Student: The target is the calcium/calmodulin-dependent protein kinase II association-domain domain-containing protein from Archaea.

Target sequence: MLETWVEKIKTNDPKQVASLYHADGLLLGTFSDIERKGYDLILEYFENLLKAKVDVEIVTQHKHETESLIANSGLYNFIVDGKTVNARFSFVFIKTDGDWKILSHHSSVLPESH

Starting binder: GLSEKEREKFKKELRFLNDMGKEYFKKEELAKVRKFSRGVDRGEKVDYKSFIKLIKSIRDSLEEDVKKDGNPESSLNHVYRSSKTVIELAKKAQ

Here is the predicted structure of the unmutated complex.
């Protein structure tokens, strides 16, 4: 789930990343102070971000899983045009009709990372 | 004023500058851009005159770096072009 999201980021294709989100998904992204609820605003966020070349390195993850829900939180690093941004994440994945989708994603810069 | 299509483009360009400004704007400049962008998105009254002055200053500060970069597809160049677009749309909306 998280690894799939990282893989899609590396494609540099905003639609591939945005397709992982539930139709009612909410993204609170590292680079935006606007709530991105729903496909259109989530797609726009990744359209903006992926004008740069972006990679993500998972540093830690802490997963809790049921049959229909995964909560996964931890630390990852964005590499944006070669510059590292240290960040924190919380994902909630929900299983609907056999498919896992991101229902909630919070990402923020680590405090005092500058 | 702005047509409906121009208003949607203005909002989209402002959100782009909001998202990308951390890399290219001074902290104080980004805070002002973000405040203006949220105001437009929410239909609140905004200060077009101050915003135009701010974005012109940012645009001018990027001009040398854009020349040196030379890549029209770079995020820097996208930010530069967006700054010009929002100035023109803000003048029309004023």
């Amino acid at each position: 789930m998280l690894e799939t999201w990282v893989e899609k980021i590396k494609t540099n294709d905003p639609k591939q990343v945005a397709s992982l989100y539930h139709a009612d998904g909410l993204l609170l992204g590292t680079f935006s102070d606007i709530e991105r609820k729903g496909y259109d605003l989530i797609l726009e966020y990744f359209e903006n971000l992926l004008k740069a070349k972006v990679d993500v390195e998972i540093v830690t993850q802490h997963k809790h899983e049921t049959e229909s829900l995964i909560a996964n939180s931890g630390l990852y690093n964005f590499i944006v045009d070669g510059k590292t941004v240290n960040a924190r994440f919380s994902f909630v994945f929900i299983k609907t009709d056999g498919d896992w989708k991101i229902l909630s994603h919070h990402s923020s810069v680590l405090p005092e990372s500058h | 004023g702005l047509s409906e299509k121009e208003r949607e483009k203005f909002k989209k360009e402002l959100r782009f500058l909001n998202d990308m400004g951390k890399e290219y704007f001074k902290k104080e400049e980004l805070a002002k851009v973000r405040k203006f962008s949220r105001g437009v998105d929410r239909g609140e009254k905004v200060d077009y005159k101050s915003f135009i002055k701010l974005i012109k200053s940012i645009r001018d500060s990027l001009e040398e770096d854009v020349k040196k970069d030379g890549n029209p597809e770079s995020s820097l160049n996208h930010v530069y072009r967006s700054s010009k677009t929002v100035i023109e749309l803000a003048k029309k909306a004023q």

Every structure and outcome here is a computed prediction, and none comes from measurement.

What happens in the variant that takes the binder's Arg15 to Tyr?

Tutor: Predicted affinity falls sharply. Arg15, in helix 1, lies against the target's Ile34 and forms a salt bridge with its Glu44. Tyrosine cannot supply that positive charge, which may matter, but the variant has no reliable modelled placement to inspect. The starting binder remains the working design.

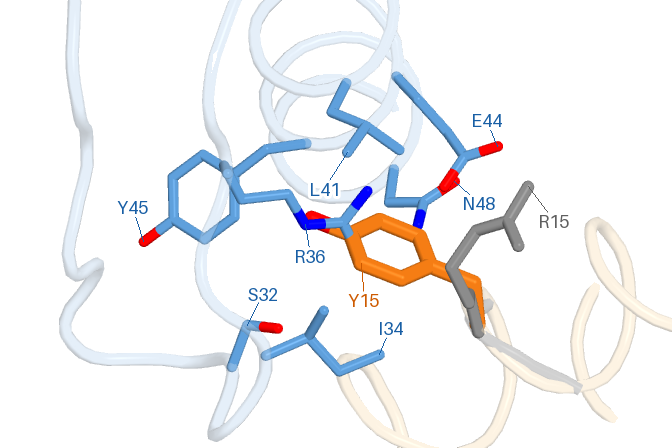
Arg15 to Tyr overlaid on the earlier pose, with the old side chain gray, the new one orange, and target residues including Ile34, Arg36 and Glu44 blue. Each close-up shows one of several predicted models, with close polar atoms joined by dashes; the text counts only contacts that most of the models share.

Student: What about the binder's Asp19 to Pro?

Tutor: The calculation strongly disfavors it. Asp19, also in helix 1, hydrogen-bonds to target Ser32 and Asn48 and pairs with the charge of target Arg36. Proline offers none of this chemistry and may distort the helix too. No dependable complex emerges.

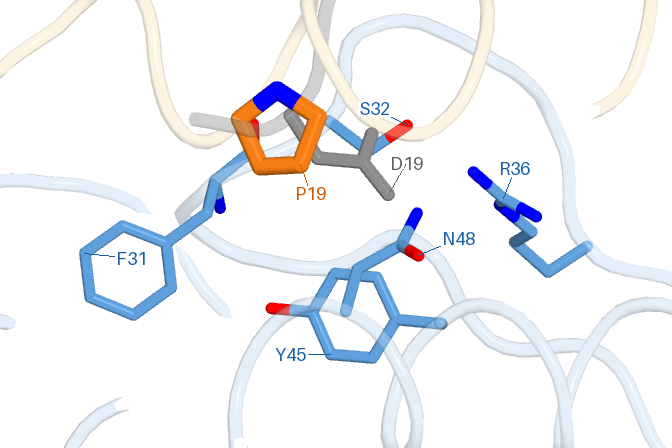
Asp19 to Pro overlaid on the earlier pose, near target Ser32, Arg36 and Asn48.

Student: And Asp19 to Ser?

Tutor: Predicted affinity again falls steeply, and the binder's placement is uncertain. Serine can hydrogen-bond, but it is shorter and neutral, suggesting that aspartate's reach and charge matter here.

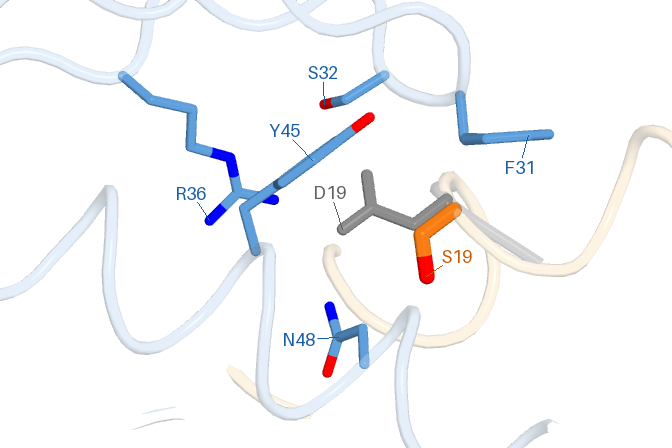
Asp19 to Ser superimposed on the earlier pose, beside target Ser32, Arg36 and Asn48.

Student: How does the binder's Glu23 to Phe fare?

Tutor: Predicted affinity rises greatly. Glu23, in helix 1, only grazes target Lys83. Phenylalanine settles against the target's Phe31, Val80 and Val85, while its backbone hydrogen-bonds to that lysine. The binder's Lys22 also gains contact with target Phe31 and Val85. Covering this hydrophobic patch probably explains the gain, and Phe23 enters the working design.

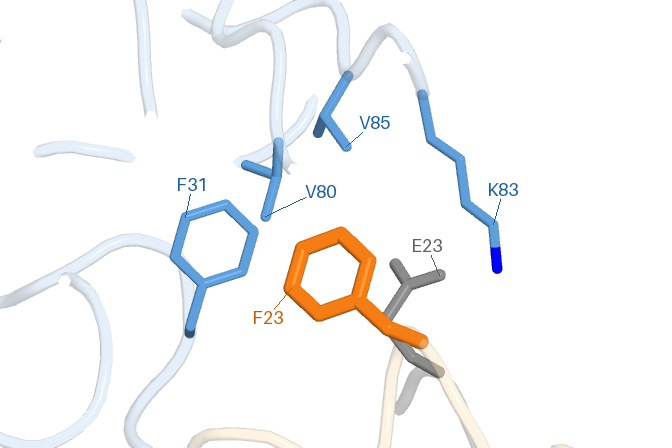
Glu23 to Phe, with target Phe31, Val80, Lys83 and Val85.

Student: What does the binder's Arg15 to Lys do?

Tutor: It is heavily disfavored by the calculation. Lysine keeps the contact with target Ile34 and the salt bridge to target Glu44, and even avoids the close approach to the target's positive Arg36. The contacts therefore do not explain the loss, but positive charge alone seems insufficient.

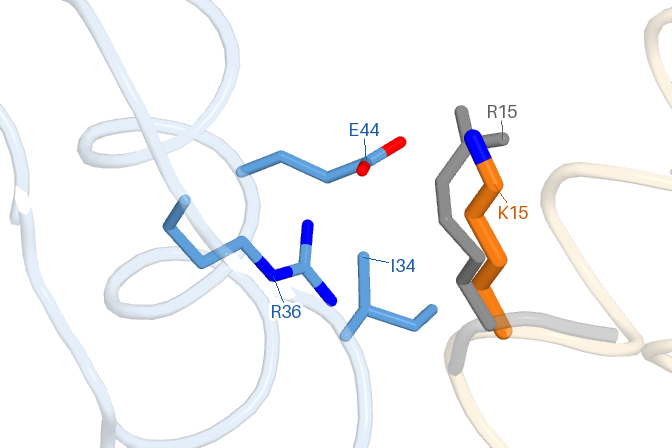
Arg15 to Lys, with target Ile34, Arg36 and Glu44.

Student: Suppose the edit is the binder's Phe23 to Ile?

Tutor: Predicted affinity is about level. Isoleucine still meets target Phe31 and Val80, though not Val85, and several contacts shift elsewhere. A branched hydrocarbon apparently can stand in for the ring in this setting. The working design keeps Phe23.

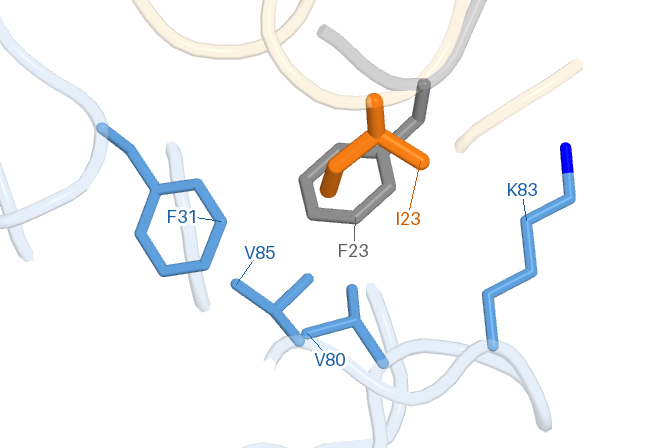
Phe23 to Ile, among target Phe31, Val80 and Val85.

Student: And the binder's His78 to Tyr?

Tutor: The calculation has no clear preference. Either ring at this helix 4 position rests against target Lys51, so the two may do the same job. His78 stays.

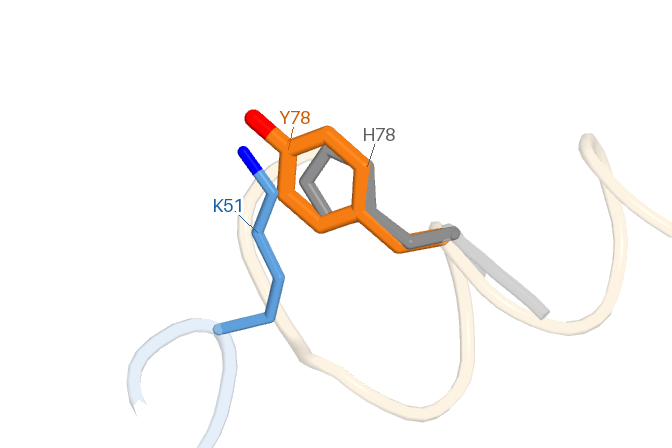
His78 to Tyr, beside target Lys51.

Student: What comes of the binder's Lys22 to Trp?

Tutor: Predicted affinity rises. Lys22, in helix 1, touches target Phe31 and Val85, and tryptophan keeps both while reaching target Val109. Its broad ring plausibly covers this nonpolar surface better. Neighbors adjust too: binder Phe23 trades target Val85 for Leu49, and binder Met20 meets target Asn48. The working design now carries Trp22 and Phe23.

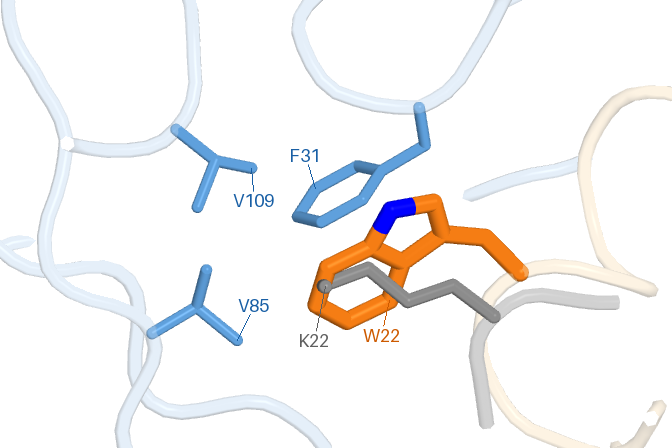
Lys22 to Trp, with target Phe31, Val85 and Val109.

Student: How about the binder's Phe23 to Tyr?

Tutor: There is a large fall in predicted affinity. Phenylalanine sits among target Phe31, Leu49 and Val80, whereas tyrosine leaves them for target Lys83. Binder Trp22 also loses target Val109. The likely reason is that the added hydroxyl is costly to bury among hydrophobic groups.

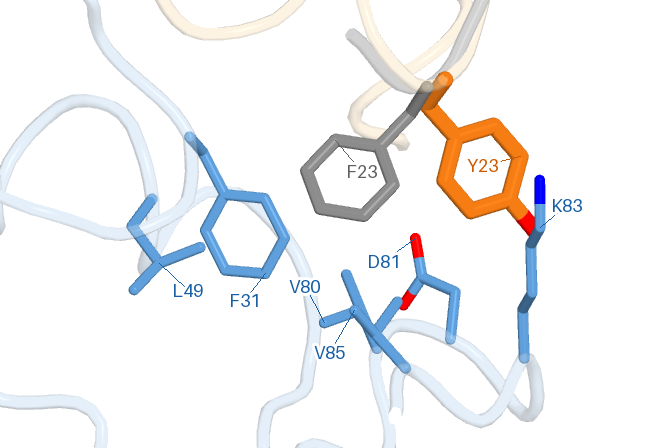
Phe23 to Tyr, with target Phe31, Leu49, Val80 and Lys83.

Student: What is the result for the binder's Arg34 to Tyr?

Tutor: The calculation disfavors it. From helix 2, Arg34 hydrogen-bonds to the backbone of target Phe31 and lies along target Asp33, forming a salt bridge. Tyrosine still touches that aspartate but makes neither polar link, which probably accounts for the decline.

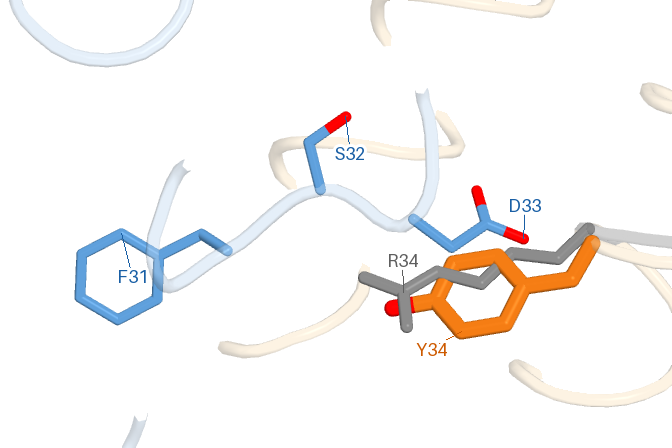
Arg34 to Tyr, near target Phe31, Ser32 and Asp33.

Student: And the binder's Thr85 to Val?

Tutor: Predicted affinity is essentially unchanged. Neither side chain at this helix 4 position has a lasting contact with the target, and the edit is not carried forward.

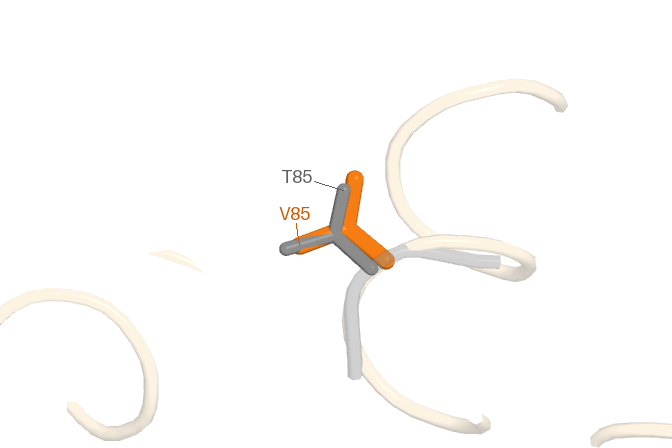
Thr85 to Val, with no target residue near enough to draw.

Student: Where does the binder's Asn18 to Tyr lead?

Tutor: Predicted affinity falls a long way. Asn18, in helix 1, hydrogen-bonds to target Asp33 and touches target Ile34. Tyrosine does both and also presses against the aspartate, which loses its packing with binder Arg34 and its salt bridge with binder Arg38. The bulky ring may be crowding those arginines away from their partner.

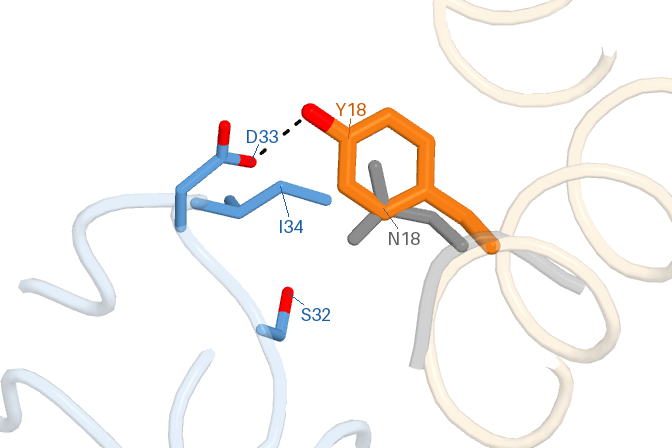
Asn18 to Tyr, with target Ser32, Asp33 and Ile34.

Student: What about the binder's Phe23 to Ser?

Tutor: This variant is disfavored by the calculation. Serine hydrogen-bonds to target Lys83 but gives up target Phe31, Leu49 and Val80, and binder Trp22 slips off target Val109. The new polar bonds apparently cannot repay the lost hydrophobic contact.

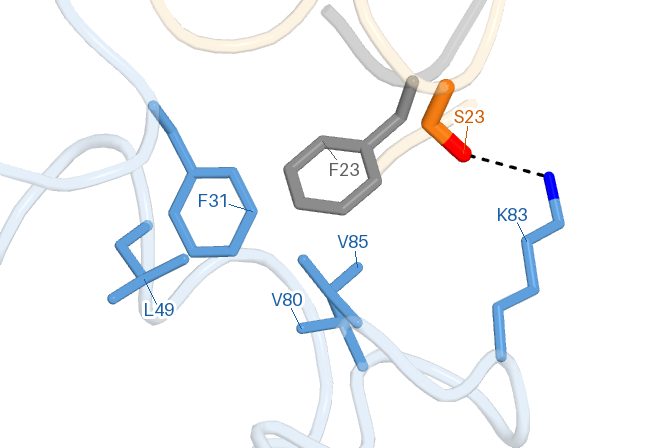
Phe23 to Ser, with target Phe31, Leu49, Val80 and Lys83.

Student: How does Asp19 to Ser behave in the current working design?

Tutor: Predicted affinity falls, though less severely than in the starting binder. Serine finds a hydrogen bond to the backbone of target Phe31, but the links to target Ser32, Arg36 and Asn48 disappear. Perhaps binder Trp22 and Phe23 now help hold the complex in place without them.

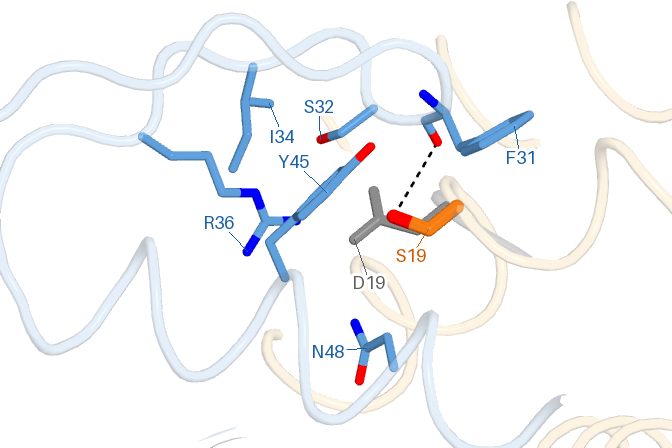
Asp19 to Ser, with target Phe31, Ser32, Arg36 and Asn48.

Student: And the binder's Asp19 to Tyr?

Tutor: It is strongly disfavored by the calculation, which cannot settle on a trustworthy arrangement. A large neutral ring presumably fits poorly where a small carboxylate joins several polar partners.

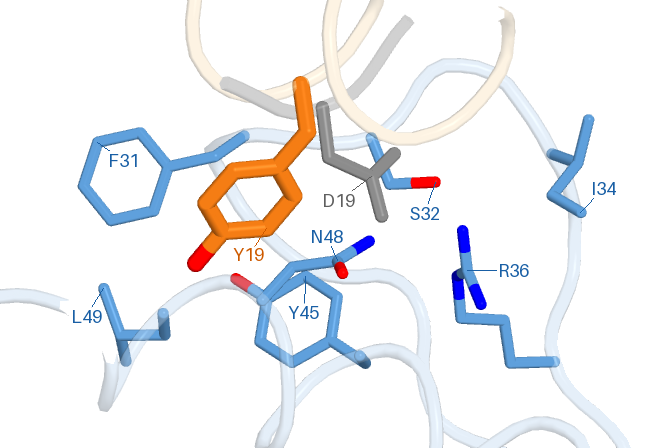
Asp19 to Tyr overlaid on the earlier pose, near target Ser32, Arg36, Tyr45 and Asn48.

Student: What follows from the binder's Arg34 to Asn?

Tutor: Predicted affinity falls. Asparagine only brushes target Asp33, with no salt bridge and no bond to the backbone of target Phe31. It seems to lack both the length and the charge for this site.

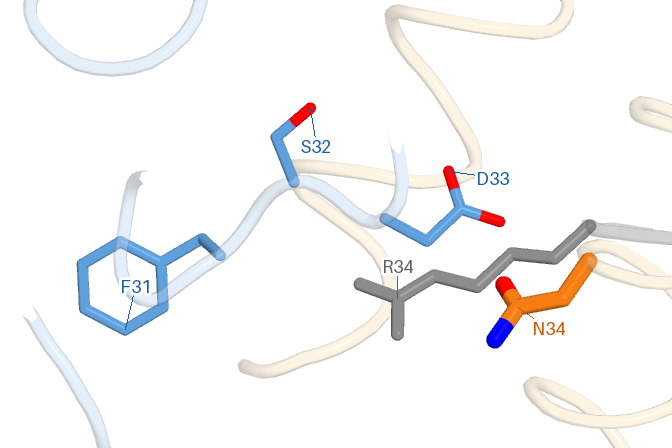
Arg34 to Asn, beside target Phe31, Ser32 and Asp33.

Student: How does the binder's Phe23 to Pro turn out?

Tutor: The calculation disfavors it. Proline makes a backbone hydrogen bond to target Lys83 but loses the ring's contacts with target Phe31, Leu49 and Val80. As with serine, lost hydrophobic packing is the probable cause, and helix strain could contribute.

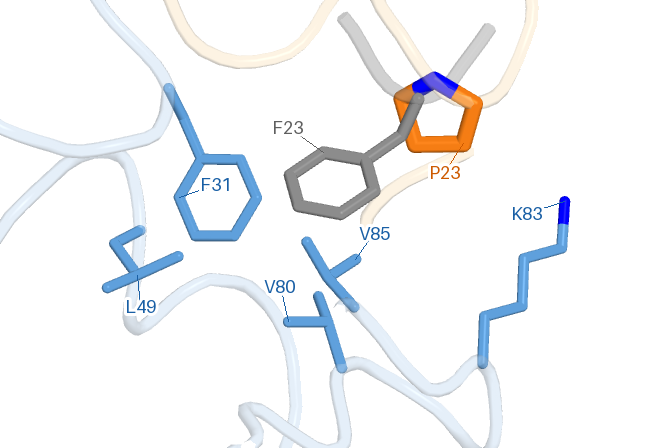
Phe23 to Pro, with target Phe31, Leu49, Val80 and Lys83.

Student: And the binder's Arg34 to Lys?

Tutor: Predicted affinity falls here too. Lysine touches target Asp33, yet despite its charge it forms neither the salt bridge nor the bond to the target's Phe31 backbone. Arginine's longer, forked side chain may be what lets it serve both partners.

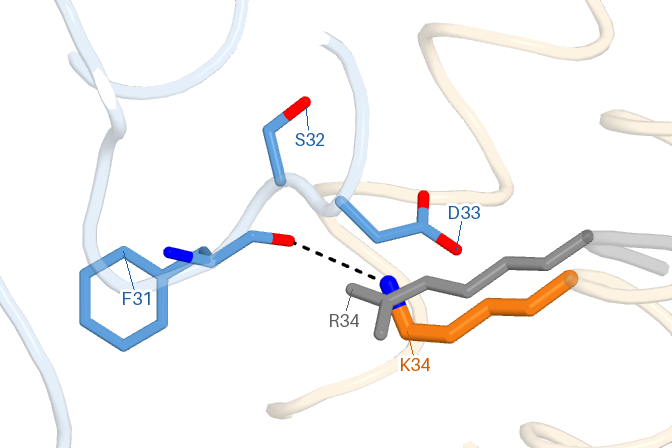
Arg34 to Lys, near target Phe31, Ser32 and Asp33.

Student: What does His78 to Tyr do now that the binder has Trp22?

Tutor: Predicted affinity again holds roughly steady. Both rings lean on target Lys51, and the working design retains histidine.

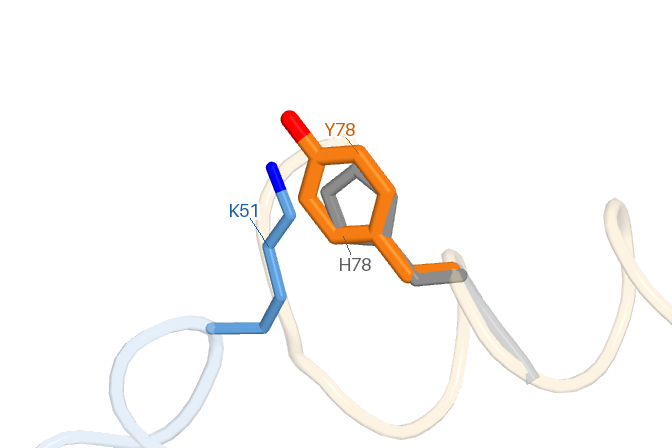
His78 to Tyr, next to target Lys51.

Student: Which design comes out best overall?

Tutor: It is the one carrying Glu23 to Phe and Lys22 to Trp, with predicted affinity far above that of the start.

Its sequence: GLSEKEREKFKKELRFLNDMGWFYFKKEELAKVRKFSRGVDRGEKVDYKSFIKLIKSIRDSLEEDVKKDGNPESSLNHVYRSSKTVIELAKKAQ

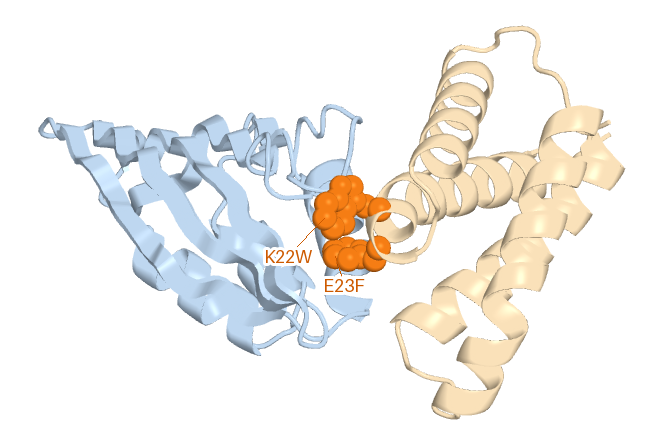
The final complex, with the target pale blue, the binder pale orange, and the edited side chains Trp22 and Phe23 as orange spheres.

Student: So what does this target want from a binder?

Tutor: The predictions favor hydrophobic coverage beside a closely matched polar network. Binder positions 22 and 23 cover the target's Phe31, Leu49, Val80, Val85 and Val109. Tryptophan is preferred over lysine at 22. Position 23 favors a sizable nonpolar side chain: phenylalanine, or isoleucine, which does about as well alongside Lys22. Polar groups there, even tyrosine's hydroxyl, are disfavored, as is proline.

In the polar network, the calculation favors binder Arg15 facing target Glu44, and binder Asp19 joining target Ser32, Arg36 and Asn48. Around target Asp33, it favors a compact Asn18 on the binder, apparently leaving room for binder Arg34 and Arg38, with Arg34 also reaching the target's Phe31 backbone. Binder positions 78 and 85 tolerate the edits tried without benefiting.

The predictions argue against treating lysine as a substitute for arginine at binder positions 15 and 34, shortening the side chain at 19 or 34, or putting tyrosine at 15, 18, 19 or 34.